Fitting a nanobody to the mixed surface of Ycf54

The site on Ycf54, here the protein from the PX clade, posed a problem of mixed chemistry. A helix studded with both acidic and basic side chains lay beside a strand rich in leucines and aromatic rings. A binder had to cover the greasy parts without stranding the charges, which give up favorable contact with water when buried.

The target sequence: MIIKKSKLSNDEKFVAKYYFVAASNKFLLLSEPLEEILRERVQHYKRIKKPIDFWLLRSPAFLQSEQMKEFKDSLANDCCAIVSTQQSFIVWLKLRLNHVAKGEFFAPTLDIPKPLSFDAKS

The starting binder, a 120-residue nanobody: QVQLQESGGGLVQAGGSLRLSCAASGSVLDIFTADWDRQAPGKQRELVATISLSGRTDYADSVKGRFTISRDNAKNTVYLQMNSLKPEDTAVYYCNALILTRNGKPEFYWGQGTQVTVSS

Modelled complex:
């Protein structure tokens, strides 16, 4: 979903809704189904010539935002996320993956200027 | 941008050994699942071996016990150790991998291939 430009943005950019699942780096990266899920989805997108609309982000910057404050308080400090603009994929991931938390955010905004950025240390 | 480069192919006598390498360079955060495939002239490409990020491996029945896939994540490199080589192992060997680029986007990359020739 794309929302027209926001007054809170420094640039005239469209705001979109992003969906995600998050878990500790250790938990998510050691999940056996994750690699196969990602492989199969990338293969499917290639077959139908669809641009990739999902990302795996280590230490994503959006988790430190005001939008995510309450969400972040329920998570371990070393998190990664699978982010997508496709809600159905993220809902399906929540059902398939153990011990992940699901959420959503709007970006770009002043609070989250770069939806897909990660910690400068990463 | 990411590139995969295979090396280590060549001519070897039956019963011999070769070690293939597949090095990833460019904007690589992680190599996820990586595969070695092979294609002999006039044959379909076939999966030879696969390795996950966590190190889980699987092999085609025709190479089990003779080939070993491994990885060195510090070097962004995947290996195929090929022992007890047979003439039927003659093929072009291709590396491919699901790679997480620095933008967090997972994408497939393929190498250009390396020739392995096993003489009897």
């Amino acid at each position: 979903m794309i929302i027209k430009k926001s007054k809170l943005s420094n640039d005239e950019k469209f705001v979109a809704k992003y969906y995600f699942v998050a878990a500790s780096n250790k938990f998510l990266l050691l999940s056996e189904p994750l690699e196969e899920i990602l492989r199969e989805r990338v293969q499917h997108y290639k077959r139908i010539k669809k641009p990739i609309d999902f990302w795996l982000l280590r230490s994503p910057a959006f988790l430190q935002s005001e939008q995510m404050k309450e969400f972040k308080d329920s998570l371990a400090n070393d998190c990664c996320a699978i982010v997508s603009t496709q809600q159905s994929f993220i809902v399906w991931l929540k059902l398939r993956l153990n011990h992940v938390a699901k959420g959503e955010f709007f970006a770009p905004t002043l609070d989250i200027p770069k939806p897909l950025s990660f910690d400068a240390k990463s | 941008q990411v590139q995969l480069q295979e090396s280590g192919g060549g001519l070897v006598q039956a019963g011999g050994s070769l070690r293939l390498s597949c090095a990833a360079s460019g904007s690589v955060l992680d190599i996820f699942t990586a595969d070695w495939d092979r294609q002999a002239p006039g044959k379909q490409r076939e999966l030879v071996a696969t390795i996950s990020l966590s190190g889980r491996t699987d092999y085609a029945d025709s190479v089990k016990g003779r080939f070993t896939i491994s990885r060195d994540n510090a070097k962004n490199t995947v290996y195929l150790q090929m022992n007890s080589l047979k003439p039927e192992d003659t093929a072009v060997y291709y590396c491919n991998a699901l790679i997480l680029t620095r933008n967090g986007k997972p994408e497939f990359y393929w190498g250009q291939g390396t020739q392995v020739t096993v003489s009897s």

Every structure and binding outcome here was predicted in silico, and none was measured. Residues are numbered sequentially along each chain, not by an antibody scheme. A script chose the substitutions and made each on the best design so far, called the reference.

F108L changed a CDR3 phenylalanine that lay against R39, V42 and Q43 on the target's helix. Relative to the starting design, the variant was predicted to bind far better. Leucine kept the same neighbors, while the binder's N96 and the backbone of its T33 gained hydrogen bonds to the target's R39. The smaller side chain probably fitted the helix more comfortably than a rigid ring and let nearby groups settle around the arginine. This variant became the reference.

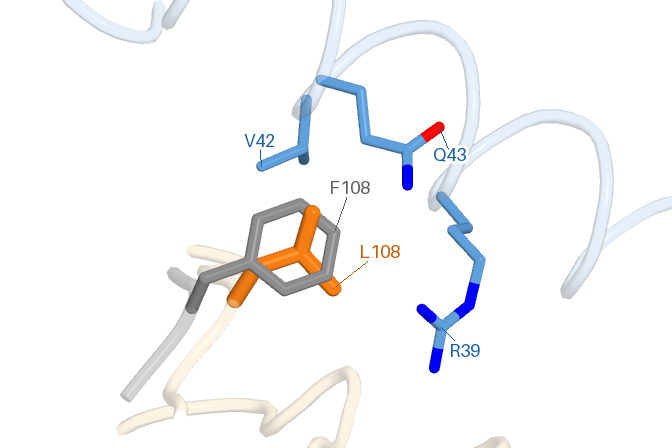
F108L beside the target's R39, V42 and Q43, with the old side chain in gray, the new one in orange and target residues in blue. The close-ups each come from a single predicted structure, whose polar contacts are dashed; a bond that most other predictions lack is treated as absent in the text.

T33I replaced a CDR1 threonine that touched the target's E35 and hydrogen-bonded to R39, with further backbone bonds to both. Carrying it, the nanobody was expected to bind about as well as the reference. Isoleucine rested against the target's E35, E36 and R39, but those hydrogen bonds disappeared, as did the one from the binder's N96. Added packing seems to have roughly paid for the lost polar contacts, and the substitution was not kept.

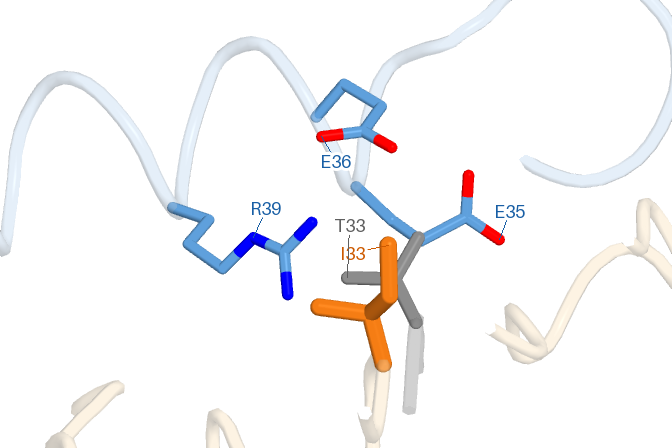
T33I with the target's E35, E36 and R39.

G104Y put a large ring on a CDR3 glycine that paired, backbone to backbone, with the target's L56. Judged against the reference, the variant's modelled hold was looser. The pairing survived and tyrosine reached the target's W55, L57 and F118, but the binder's L29 lost its contact with F118. The ring may have displaced a useful neighbor, or the loop may have needed glycine's flexibility. Glycine stayed.

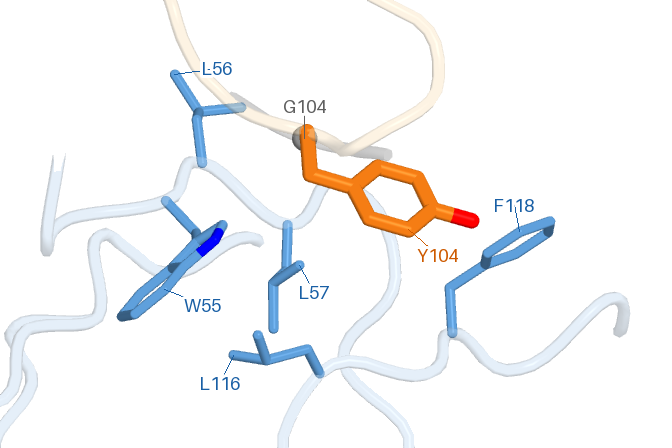
G104Y among the target's W55, L56, L57 and F118.

L53K altered a CDR2 leucine that touched the target's L29 and made a backbone hydrogen bond to its E35. The target was predicted to associate with this variant about as readily as with the reference. Lysine preserved both interactions and also reached the target's L30, although the binder's T33 lost its backbone bond to R39. Lysine's long hydrocarbon stem could presumably stand in for leucine. The reference was unchanged.

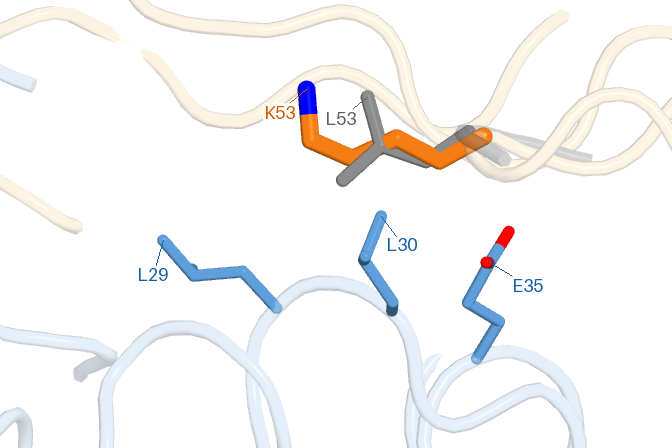
L53K near the target's L29, L30 and E35.

F32L trimmed a CDR1 ring that contacted E35 and L38 on the target's helix and L56 on its strand. The computed result for binding was a gain over the reference. Leucine retained only the L56 contact, and the binder's T33 and L53 lost their backbone hydrogen bonds to the helix, but its R56 formed a salt bridge with the target's E35. Removing the ring may have freed that glutamate to pair with a positive charge. The new reference carried F108L and F32L.

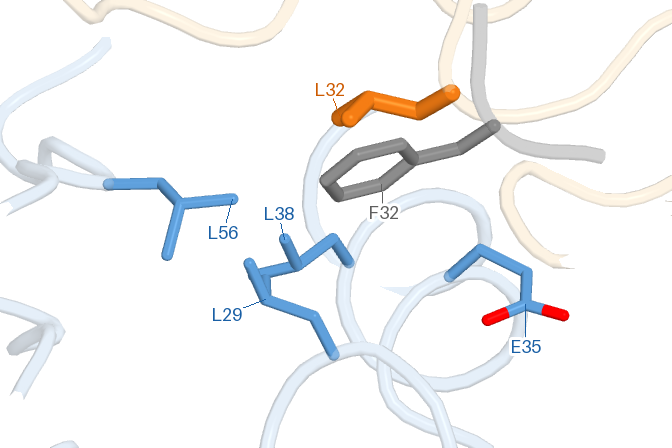
F32L with the target's L29, E35, L38 and L56.

E107M removed a charge from a CDR3 position that only grazed the target's V42. Compared with the reference, it was predicted to bind about the same. Methionine brushed the target's V42 and I52 without settling against either, so the position was probably too peripheral for its chemistry to matter much. It was not adopted.

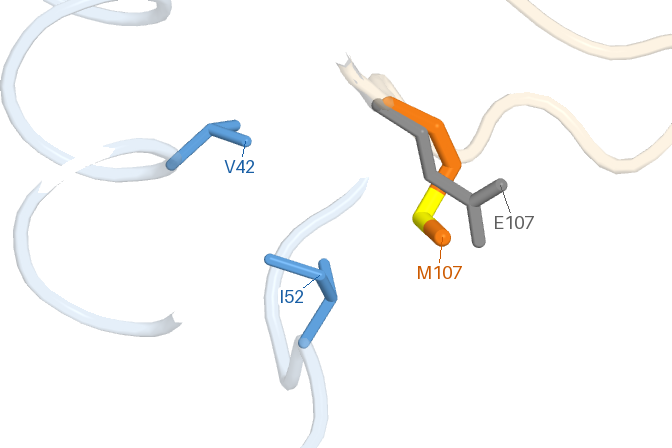
E107M near the target's V42 and I52.

T33I was then made on the reference containing L32, where the threonine touched the target's E35 but no longer hydrogen-bonded to the helix. With this substitution, the nanobody was a stronger predicted binder than the reference. Isoleucine lay against the target's E35 and R39, and the binder's framework residue W110 gained contact with the target's K46. The likely difference from the earlier attempt was that threonine now had no hydrogen bonds to surrender, so extra packing along the stems of the charged residues came cheaply. T33I joined the reference, showing how a substitution's value can depend on its neighbor.

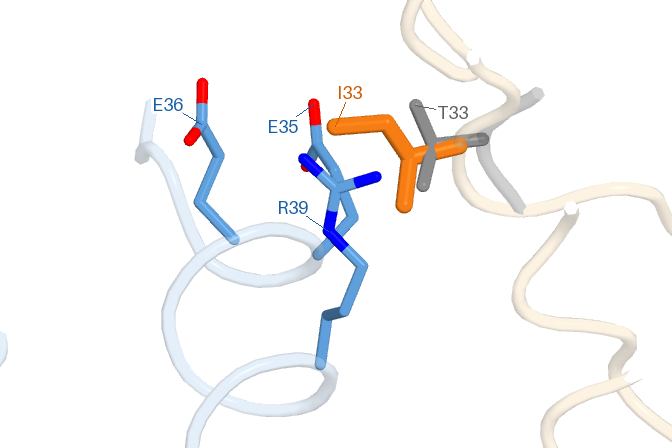
T33I in the L32 background, with the target's E35, E36 and R39.

L108Y placed a ring where the binder's leucine met the target's R39, V42 and Q43. Set against the reference, the variant's computed grip was far looser. Tyrosine held on to R39 alone. Together with the earlier phenylalanine result, this suggested that the spot suited a compact aliphatic side chain much better than an aromatic one. Leucine was retained.

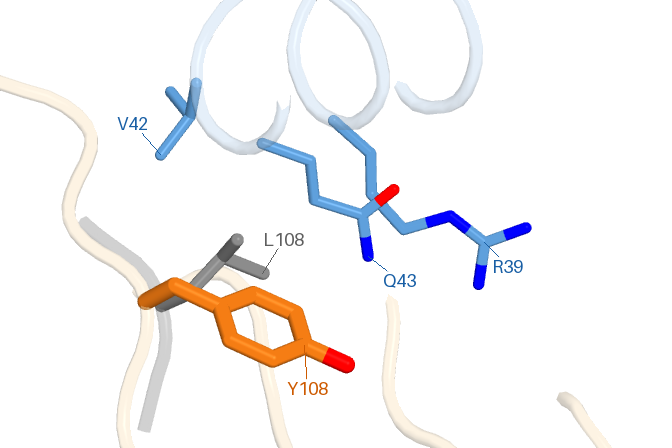
L108Y beside the target's R39, V42 and Q43.

L98V shortened a CDR3 side chain that sat against the target's L38, R39 and V42. The target was expected to associate less readily with this variant than with the reference. Valine reached only R39. The damage also spread, as the binder's L32 lost the target's L56 and its L108 lost R39 and V42. L98 appeared to support a cluster of hydrophobic contacts that a shorter residue could not hold together, and it stayed.

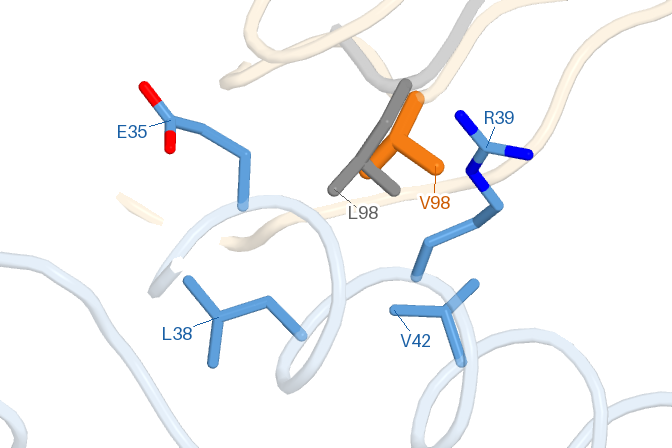
L98V with the target's E35, L38, R39 and V42.

L53F enlarged the CDR2 leucine, which by now made only glancing contact with the target's L29, E35 and R58. In predicted binding, the result was parity with the reference. Phenylalanine settled against the target's L29 and L30 and restored the backbone hydrogen bond to E35. These contacts did not explain the lack of a gain, but with lysine also neutral earlier, the position looked tolerant. The substitution was set aside.

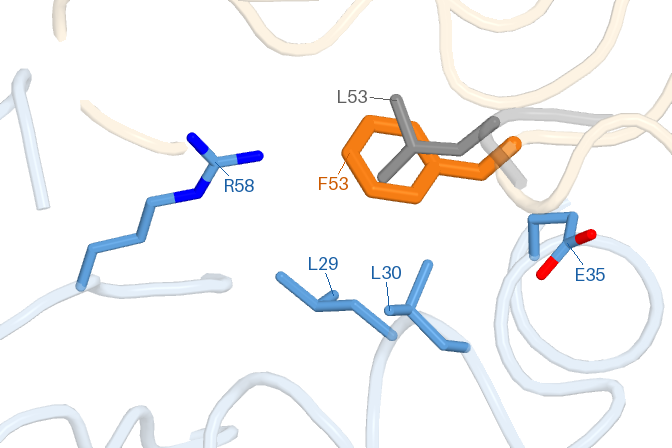
L53F near the target's L29, L30, E35 and R58.

S54G removed a small CDR2 side chain that touched the target's L30. Relative to the reference, modelled binding was about the same. Glycine made no lasting contact with the target, which suggested that the serine's contribution had been minor. The reference kept serine.

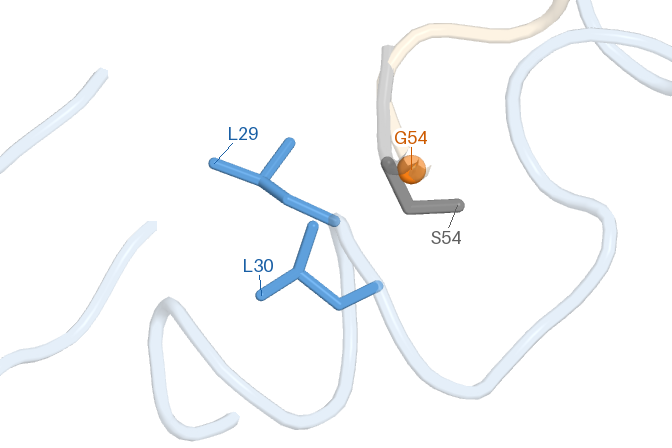
S54G beside the target's L29 and L30.

K105R exchanged one basic residue for another in CDR3, where lysine lay along the target's I52 and W55 and hydrogen-bonded to the I52 backbone. Carrying arginine, the nanobody was predicted to be much the same binder as the reference. The packing remained and the hydrogen bond was lost, so a long, positively charged side chain apparently sufficed without that bond. Lysine stayed.

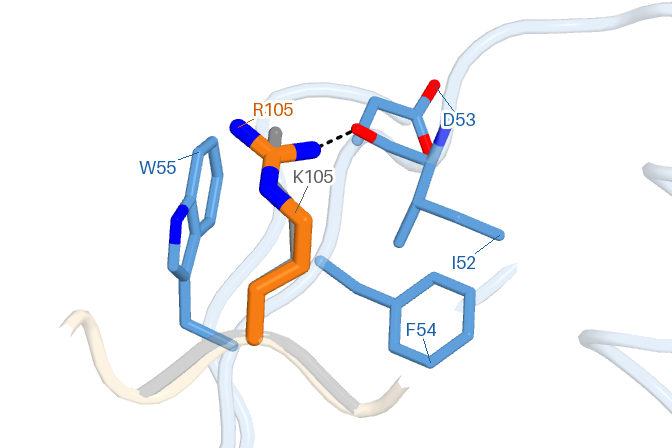
K105R along the target's I52, D53, F54 and W55.

D35R reversed the charge of a binder aspartate that formed a salt bridge with the target's R39. Judged against the reference, the variant's predicted hold was weaker. The new arginine touched R39, placing two positive charges close together, and the binder's W110 lost the target's K46. A hydrogen bond from the binder's N96 to R39 returned, but probably could not offset the change from attraction to repulsion. Aspartate was kept.

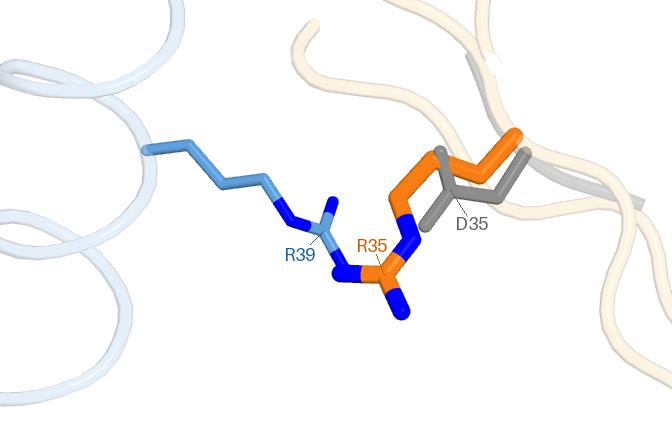
D35R next to the target's R39.

L32R introduced a charge where the binder's leucine touched the target's L56. In the prediction, the target associated less readily with this variant than with the reference. Arginine merely skimmed the target's L28, E35 and L56, and although the binder's I33 gained a backbone bond to E35, its D30 lost the salt bridge to the target's R58. A long, charged residue probably served this hydrophobic spot poorly and disturbed the nearby ion pair. Leucine remained.

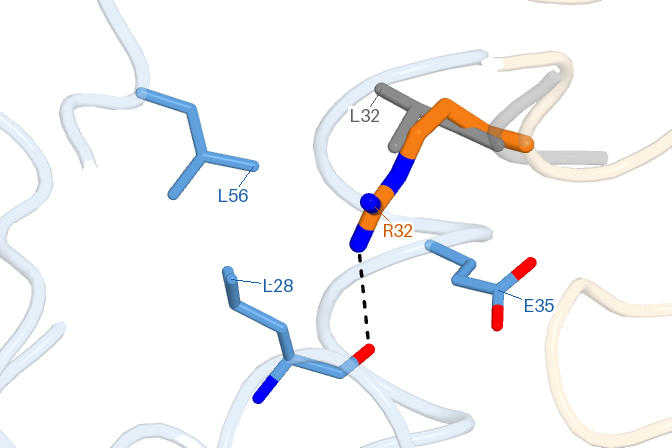
L32R with the target's L28, E35 and L56.

K105F replaced the CDR3 lysine, with its contacts to the target's I52 and W55 and its bond to the I52 backbone, by an aromatic residue. The computed outcome for binding was a loss relative to the reference. Phenylalanine touched both residues but lacked the hydrogen bond. Arginine had dropped that bond without penalty, so the likelier cause was the loss of charge or flexibility. The substitution was discarded.

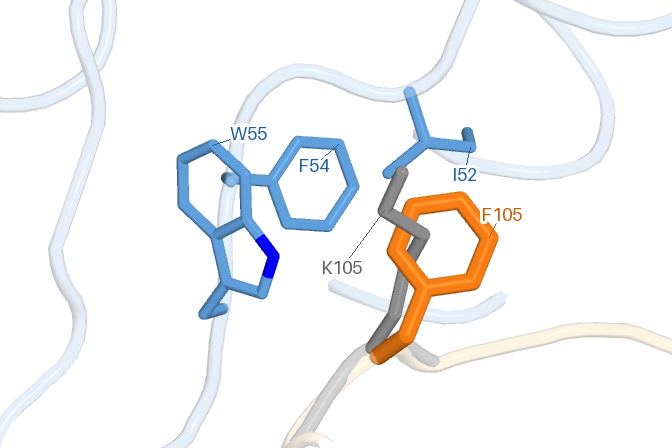
K105F beside the target's I52, F54 and W55.

N103S shortened a CDR3 asparagine that lightly touched the target's W55, L57 and F118. Compared with the reference, the variant was expected to bind about equally well. Serine made the same faint contacts, suggesting that neither small polar residue contributed much. The reference stood.

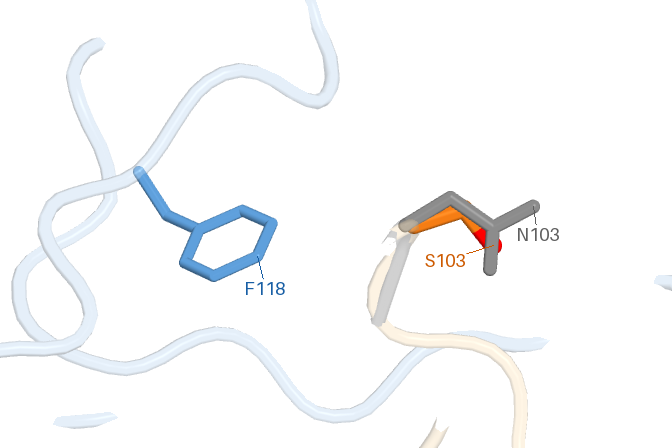
N103S near the target's F118.

The best design overall carried F32L, T33I and F108L. It was predicted to bind far better than the start, with a confidently modelled interface.

Its sequence: QVQLQESGGGLVQAGGSLRLSCAASGSVLDILIADWDRQAPGKQRELVATISLSGRTDYADSVKGRFTISRDNAKNTVYLQMNSLKPEDTAVYYCNALILTRNGKPELYWGQGTQVTVSS

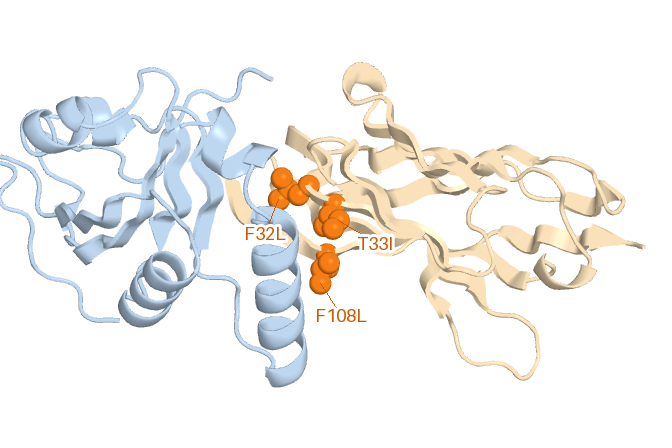
The whole final complex, with the target in pale blue, the binder in pale orange and the side chains that differ from the start as orange spheres.

The predictions favored aliphatic side chains of the right size at the center of this interface. Leucines at binder positions 98 and 108 covered the target's helix around R39 and V42, and a leucine at 32 met the target's L56. Isoleucine at 33 helped once L32 was in place. Around that core, the favored design paired the binder's D35 with the target's R39, its D30 with R58 and its R56 with E35, though only D35 was tested directly. Along the target's strand, the predictions favored glycine at binder position 104 and a long, basic residue at 105.

They disfavored aromatic rings at binder positions 32, 104, 105 and 108, shortening 98 to valine, and arginine at 32 or 35. Positions 53, 54, 103 and 107 tolerated the changes tried but offered no gain. Across these models, a snug fit and matched charges counted for more than a longer list of contacts.